# Substitutions in a nanobody against a UspA domain-containing protein

The target was a UspA domain-containing protein from unclassified Candidatus Bathyarchaeota.

Target sequence: MYLDRSVFLRSNILIAIDGSEIGWKALNWAFKFAKSMGSDIVIIHVAPPGFTIKQVVNATCEAPISIVPEPPECVKERILKVLEVLEEARRRAEEVGLKVDFVLRHGDPSREIVKETSKGYSLVIIGHRGFSKHRFGLGSIAEKIVREAQCSVFVVK

Starting nanobody, numbered sequentially along the chain: QVQLVETGGGLVQAGGSLRLSCAASGRGSSKFPRAWFRQAPGTEREFVALINPDGNANYADSVKGRFVISRDNDKNMAYLQMNSLKSEDTAIYYCGAINMNIDSDGNVARIKMYWGQGTQVTVSS

Folding the sequences together gives this model.
């Protein structure tokens, strides 16, 4: 820790969760890593394409309401579900003395997670279910993240 | 740094009404979406209602038509009017504020969530 004031900035841990059982298991690993490394946790979720996050939830800038369409109900339900998952994760982190922050991105999960890894993370934690779900293709999400992430990758089985 | 304090919880009979209030403080917090979540014993914390700074509100299906979220941006207050209360509404109710920093292209939101300590609502049958 000596002389390296940037250790804190480089020690953030990125974790992708979706509310599944494997996502909660991955979060428990993130807690273990964060406590031993003195790191903060950032949770990422990638929202489906077709709407920007600004169109679904406007928290920091407000668009004129005359033109903004109502989002599809399935997108609205997903965002509300994501907020529930994030709050439960924050509550669990608080129980062990940790703080979590959140990032919502929009688009292809593997691509957006890889992009986020370039933002100063020391570790990204992902579940393996993307690999094991070959019934939707090759299970390539986790494989692409392992190959292309800008930091170390920990895959939770 | 945002701090939130809930008030107005208590015991109420089924079919009755209760109004929760939430005071927030902290720089810029009057511009954040405000939300109510609740947690009953043995359950996960669940979404109840959210209101954007412009007044646009969203509700969980379980409370639509019975609960009304509102806000007073000048006083940095949020409110939850709960009508036609049922025993399944018994829970600790948490007020929240959601700081969402959206990048210039609208593709990335960096979110900090702030919550109060909660207020108990008990609905007797």
């Amino acid at each position: 820790m000596y002389l390296d004031r940037s250790v804190f900035l480089r020690s953030n841990i990125l974790i992708a969760i979706d509310g599944s059982e494997i996502g909660w298991k991955a979060l428990n690993w993130a807690f273990k890593f964060a406590k031993s490394m003195g790191s903060d946790i950032v949770i990422i979720h990638v929202a489906p394409p077709g709407f920007t996050i600004k169109q679904v939830v406007n928290a920091t800038c407000e668009a004129p309401i005359s033109i903004v369409p109502e989002p599809p109900e399935c997108v609205k339900e997903r965002i509300l579900k994501v907020l529930e998952v994030l709050e439960e994760a924050r509550r669990r982190a608080e129980e062990v003395g940790l703080k979590v922050d959140f990032v919502l991105r929009h688009g292809d999960p593997s691509r957006e997670i890889v992009k986020e890894t370039s933002k100063g993370y020391s570790l990204v934690i992902i579940g393996h279910r993307g690999f094991s779900k070959h019934r939707f293709g090759l299970g390539s999400i986790a494989e692409k993240i392992v190959r292309e992430a800008q930091c170390s990758v920990f895959v939770v089985k | 740094q945002v701090q939130l304090v809930e008030t107005g919880g208590g015991l109420v009979q089924a079919g009755g009404s209760l109004r929760l209030s939430c005071a927030a403080s902290g720089r810029g917090s009057s511009k954040f979406p405000r939300a109510w979540f609740r947690q009953a014993p043995g359950t996960e914390r669940e979404f109840v209602a959210l209101i954007n700074p412009d007044g646009n509100a969203n509700y969980a299906d379980s409370v639509k038509g019975r609960f009304v979220i509102s806000r007073d941006n000048d006083k940095n207050m949020a409110y939850l009017q709960m009508n036609s209360l049922k025993s399944e509404d018994t829970a600790i109710y948490y007020c929240g504020a959601i700081n969402m920093n959206i990048d210039s292209d609208g593709n990335v939101a960096r979110i900090k969530m702030y919550w109060g300590q909660g207020t108990q609502v008990t609905v007797s049958s």

All structures and binding outcomes here were predicted computationally, and none was measured.

## Trial 1: I to W at position 111

The binder's I111, in CDR3, rested against target F102 and L104 and shared a backbone hydrogen bond with F102. With tryptophan there, the design ranked far worse than the start, which remained the baseline. No reliable binding pose emerged, possibly because the large ring did not fit where the backbones met.

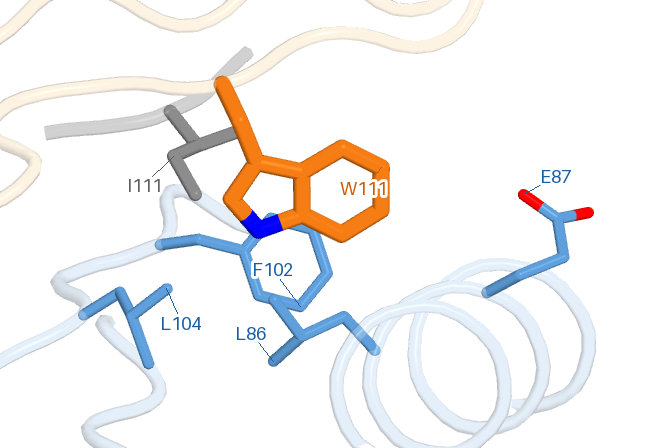
I to W at position 111, with the old side chain gray, the new one orange and target L86, E87, F102 and L104 blue. These views use one predicted model apiece and draw its polar contacts as dashes; a bond that most other predictions lack is treated as absent in the text.

## Trial 2: P to D at position 33, D to E at position 103

Neither of the replaced binder residues, P33 in CDR1 and D103 in CDR3, touched the target consistently. Predicted binding was stronger, and both substitutions entered the baseline. The new residues also lacked stable contacts, so the interface did not explain the gain.

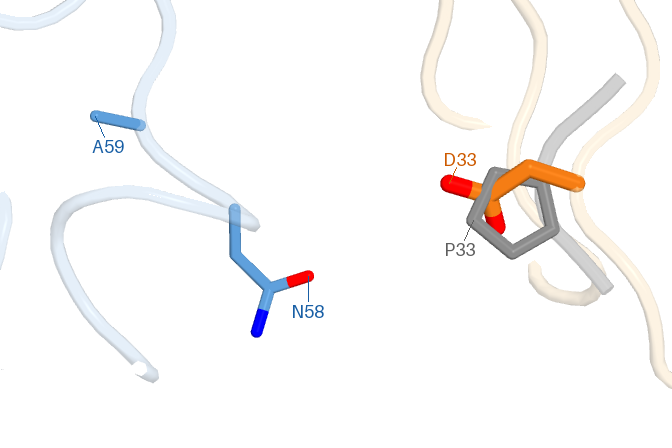
P to D at position 33, with target N58 and A59.

## Trial 3: N to D at position 99, A to T at position 109, R to H at position 110

In CDR3, N99 had no regular partner, while A109 shared a backbone hydrogen bond with target L104. Binder R110 lay against target V103 and formed a salt bridge with E116, near the like-charged R105.

The variant ranked far worse and was discarded. It could not be placed confidently on the target, and no single substitution could be blamed.

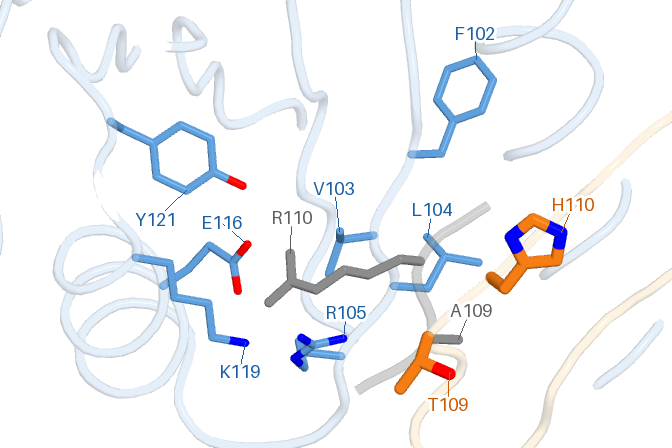
R to H at position 110 and A to T at position 109, with target F102 through R105, E116 and K119.

## Trial 4: A to T at position 109

This trial changed only binder A109, the backbone partner of target L104. Predicted binding was far weaker, and the baseline stood. Again there was no dependable pose, suggesting that threonine's branched side chain was hard to accommodate among these particular neighbors.

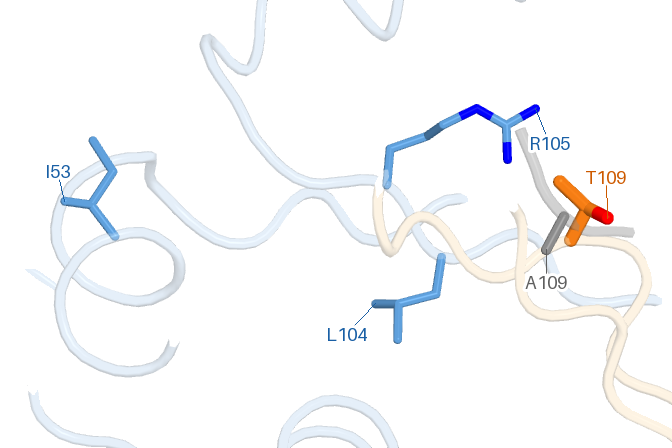
A to T at position 109, with target I53, L104 and R105.

## Trial 5: V to T at position 108, A to T at position 109, R to H at position 110

These CDR3 residues followed a target strand: binder V108 touched target R105, binder A109 paired with target L104, and binder R110 reached target V103 and E116. The combination ranked better and became the baseline.

T108 still met target R105, and T109 kept the backbone bond while also touching target I53. H110 only grazed target F102 and V103, giving up both the salt bridge and the nearby like charge. In CDR2, L50 gained contact with target V57, and N52 and N56 hydrogen-bonded to target N58, although binder N107 lost its bond to target H106. Since T109 alone had fared so poorly, its effect apparently depended on the residues beside it.

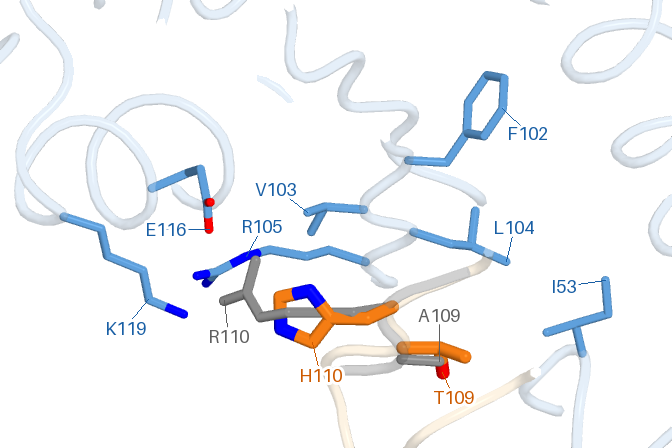
A to T at position 109 and R to H at position 110, with target I53, F102 through R105 and E116.

## Trial 6: G to N at position 106

G106, in CDR3, only brushed target T52. Asparagine made predicted binding weaker and was not kept. The faint contact was unchanged, so the cause may have lain in the loop itself, where glycine permits unusual backbone angles.

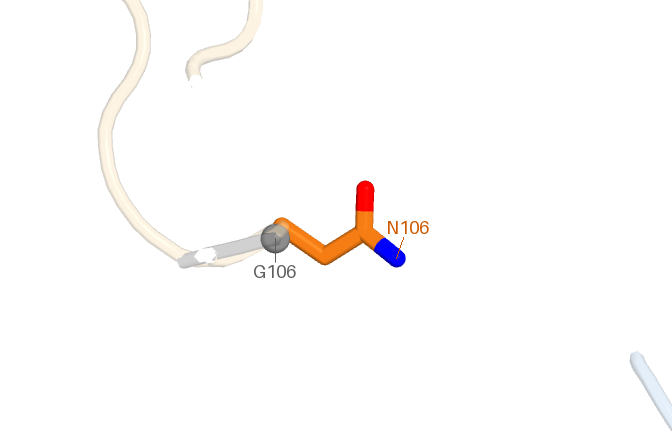
G to N at position 106, with no target residue close enough to draw.

## Trial 7: L to W at position 50, N to D at position 56

In CDR2, L50 leaned on target V57, while N56 touched target T60 and hydrogen-bonded to the backbone of target N58. The pair ranked far worse and was dropped.

W50 reached target V57 and L83, but framework F37 lost target L83 and E87, and D56 merely skimmed target N58. Tryptophan may have displaced its neighbors, and an aspartate side chain cannot donate a hydrogen bond as asparagine does. Either could have mattered.

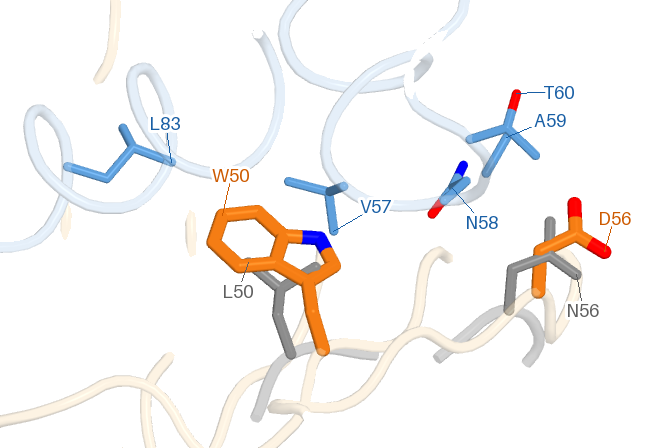
N to D at position 56 and L to W at position 50, with target V57 through T60 and L83.

## Trial 8: N to A at position 52, N to D at position 58, E to D at position 103

In CDR2, N52 hydrogen-bonded to target N58, while the binder's own N58 bonded to the backbone of target V57 and touched L80. In CDR3, E103 by now formed a salt bridge with target K119. Predicted binding was far weaker, leaving the baseline unchanged.

D58 found a salt bridge with target K76, but A52 and D103 had no lasting contacts, and binder L50 and N56 lost interactions too. One new charge pair probably could not repay those losses.

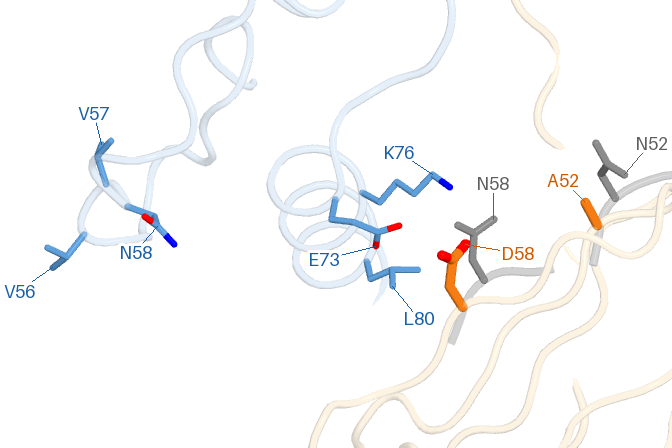
N to D at position 58 and N to A at position 52, with target V57, N58, K76 and L80.

## Trial 9: D to N at position 33, N to G at position 58

Binder D33 lightly touched target K54 and V57, and binder N58 engaged target V57 and L80. This design ranked worse and was set aside.

N33 stayed peripheral, G58 made no stable contact, and CDR2 lost further interactions with target V57 and N58. Removing the side chain at position 58 plausibly loosened that loop, though its effect was not isolated.

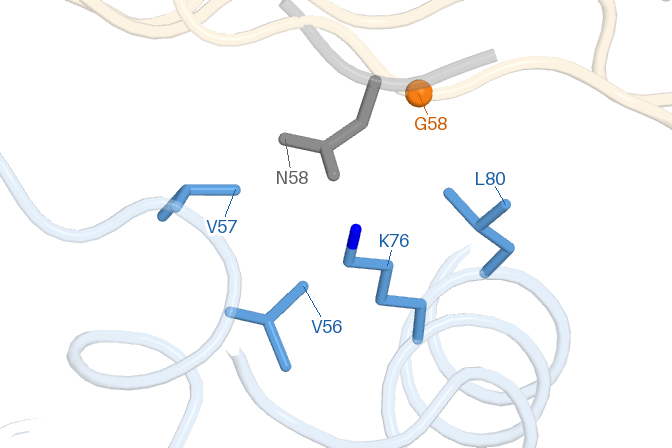
N to G at position 58, with target V56, V57, K76 and L80.

## Trial 10: T to L at position 108

T108, in CDR3, sat against target R105. With leucine, predicted binding was far weaker, so threonine stayed. The complex could not be modelled with confidence. Valine and threonine had both been accommodated, which suggested a need for a compact side chain.

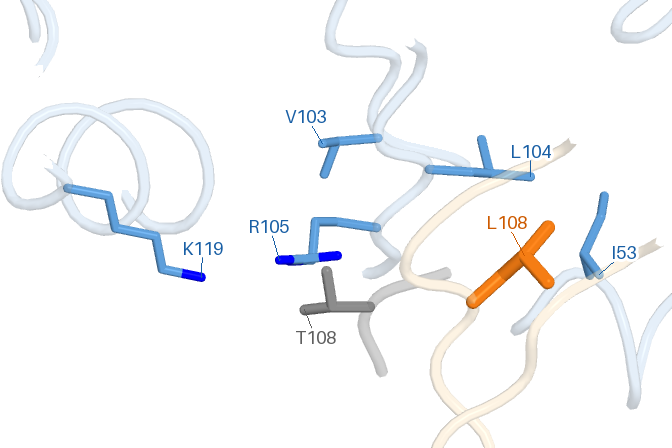
T to L at position 108, with target I53, V103, L104, R105 and K119.

## Trial 11: L to F at position 50, N to A at position 52, K to R at position 112

Binder L50 and N52 contacted target V57 and N58, respectively, and K112 in CDR3 formed a salt bridge with target D101. The variant ranked worse and was not carried forward.

R112 preserved the salt bridge, whereas F50 and A52 disengaged and binder N56 lost its bond to the target backbone. That pointed toward CDR2 as the cause, without clearing the arginine.

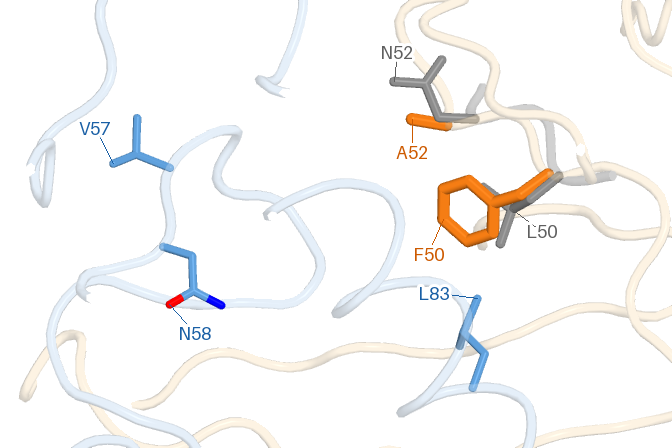
L to F at position 50 and N to A at position 52, with target V57, N58 and L83.

## Trial 12: I to L at position 102

In the baseline, I102 of CDR3 had no consistent target contact. Leucine ranked better and joined the baseline. L102 settled against target K54, and framework D61 no longer sat near the like-charged target E73. Moving the branch one carbon outward may have helped the side chain meet the hydrocarbon stem of the lysine.

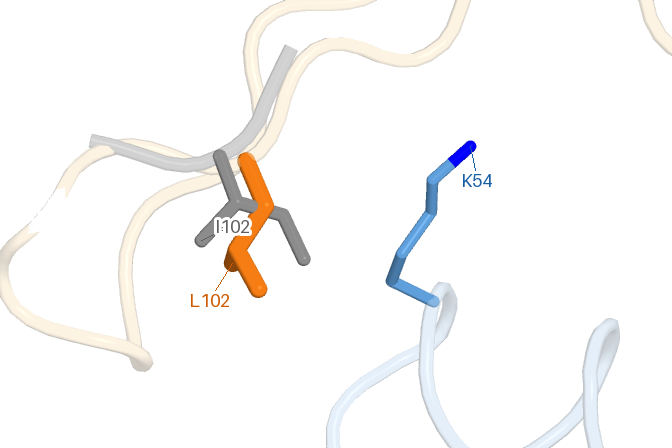
I to L at position 102, with target K54.

## Trial 13: L to N at position 102, H to R at position 110, K to S at position 112

Within CDR3, L102 touched target K54, H110 grazed target F102 and V103, and K112 paired with target D101. Predicted binding became far weaker, and the substitutions were rejected.

N102 and S112 lost their partners, as did binder E103. R110 regained target V103 and the E116 salt bridge but lay near the positive R105 and K119. Lost contacts and repulsion probably outweighed what was restored.

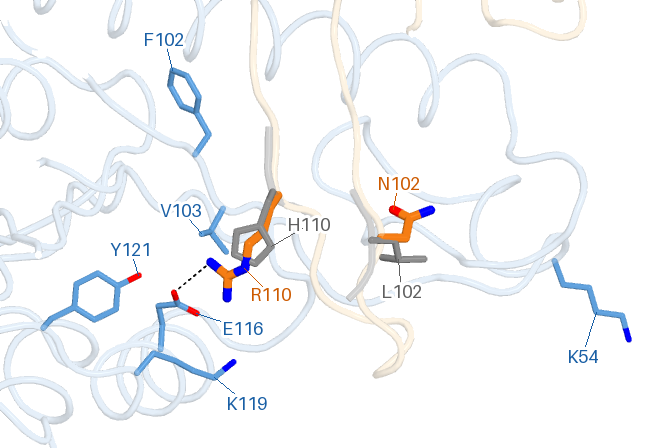
H to R at position 110 and L to N at position 102, with target K54, V103, E116 and K119.

## Trial 14: H to L at position 110, I to V at position 111

Beside the lightly engaged H110, binder I111 nestled against target L86 and L104 and paired with the backbone of target F102. The design ranked far worse, so the baseline held.

L110 remained marginal. V111 kept the backbone bond and touched target F102, but no longer reached L86 or L104, and CDR2 lost hydrogen bonds. Valine may have underfilled this hydrophobic patch, although L110 could have contributed.

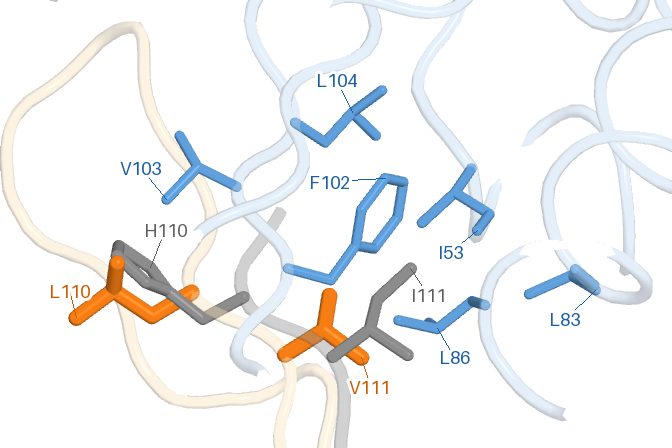
I to V at position 111 and H to L at position 110, with target L86, F102, V103 and L104.

## Trial 15: N to Q at position 58, N to R at position 107, T to I at position 108

Binder N58 touched target L80. In CDR3, N107 hydrogen-bonded to target E112 and the H106 backbone, and T108 met target R105. The result ranked far worse and was discarded.

No trustworthy pose was found. All the substitutions added bulk, and crowding at position 108 would agree with trial 10, but the cause remained unresolved.

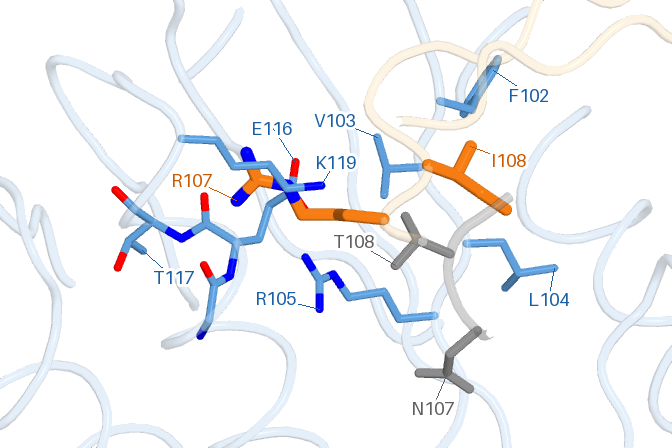
N to R at position 107 and T to I at position 108, overlaid on the baseline pose, with target F102 through R105, E116 and K119.

## Trial 16: M to Q at position 100

M100, in CDR3, lay among target I53, K54, V57 and L83, with a backbone hydrogen bond to K54. Glutamine left predicted binding far weaker, and methionine was retained.

Q100 touched target I53 and bonded to the K54 backbone, but lost V57 and L83. Though similar in length to methionine, its polar side chain likely suited this greasy surface poorly.

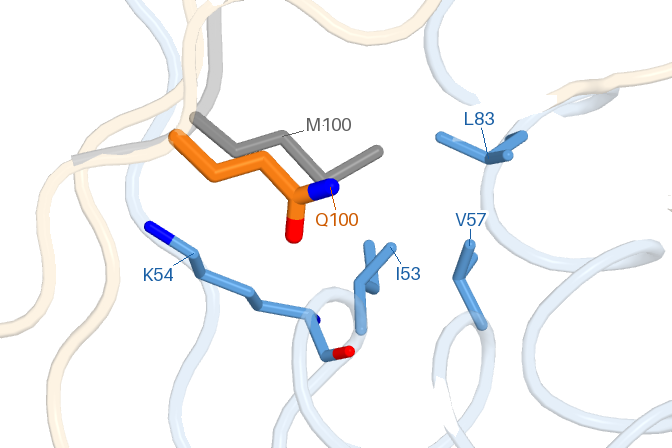
M to Q at position 100, with target I53, K54, V57 and L83.

## Trial 17: D to N at position 33, T to V at position 109

Binder D33 brushed target V57, while binder T109 touched target I53 and paired with L104. The variant ranked far worse and was not adopted.

V109 kept those contacts and N33 stayed peripheral. Some interactions appeared elsewhere, but binder L50 and N52 lost their hold on target V57 and N58. Both substitutions roughly preserved shape, so the missing charge or hydroxyl may have helped position CDR2. Trial 9, which also introduced N33, had shown similar losses.

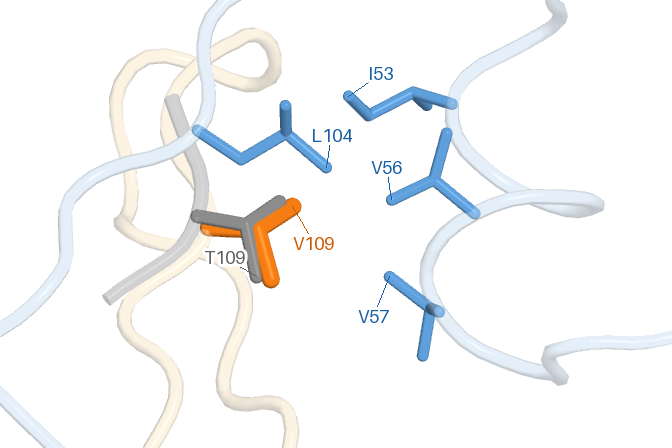
T to V at position 109, with target I53, V56, V57 and L104.

## The final design

The best design came from trial 12 and ranked far better than the start, with a confidently predicted interface. It carried P to D at position 33, I to L at position 102, D to E at position 103, V to T at position 108, A to T at position 109 and R to H at position 110.

Final sequence: QVQLVETGGGLVQAGGSLRLSCAASGRGSSKFDRAWFRQAPGTEREFVALINPDGNANYADSVKGRFVISRDNDKNMAYLQMNSLKSEDTAIYYCGAINMNLESDGNTTHIKMYWGQGTQVTVSS

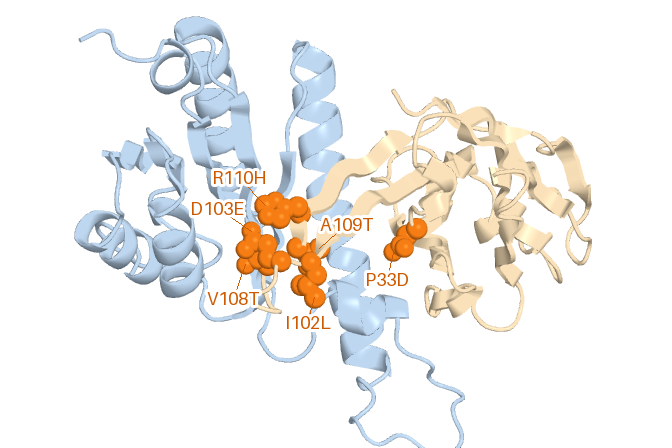
The final complex, with the target pale blue, the binder pale orange and side chains that differ from the start as orange spheres.

## What this target wants from a binder

The predictions favored a CDR3 whose backbone paired with target L104 and F102 through binder positions 109 and 111. Around that pairing they favored well-fitted hydrophobic side chains: M100 against target I53, V57 and L83, L102 against target K54, and I111 against target L86 and L104. Binder T108, T109 and H110 were favored as a set.

In CDR2, the preferred pattern was L50 on target V57, with asparagines at positions 52 and 56 for hydrogen bonds and at 58 against target L80. The best design also kept salt bridges from binder E103 and K112 to target K119 and D101, along with the hydrogen bonds of binder N107. Binder F37, R45, F47, M113 and W115 covered the target helix from L80 to R90, but were never varied.

The predictions disfavored tryptophan at binder position 111, leucine at 108, glutamine at 100, asparagine at 106 and threonine at 109 on its own. Combinations that put aromatic rings at 50, shortened 111 or replaced the CDR2 asparagines also ranked worse, even when they added a contact or salt bridge.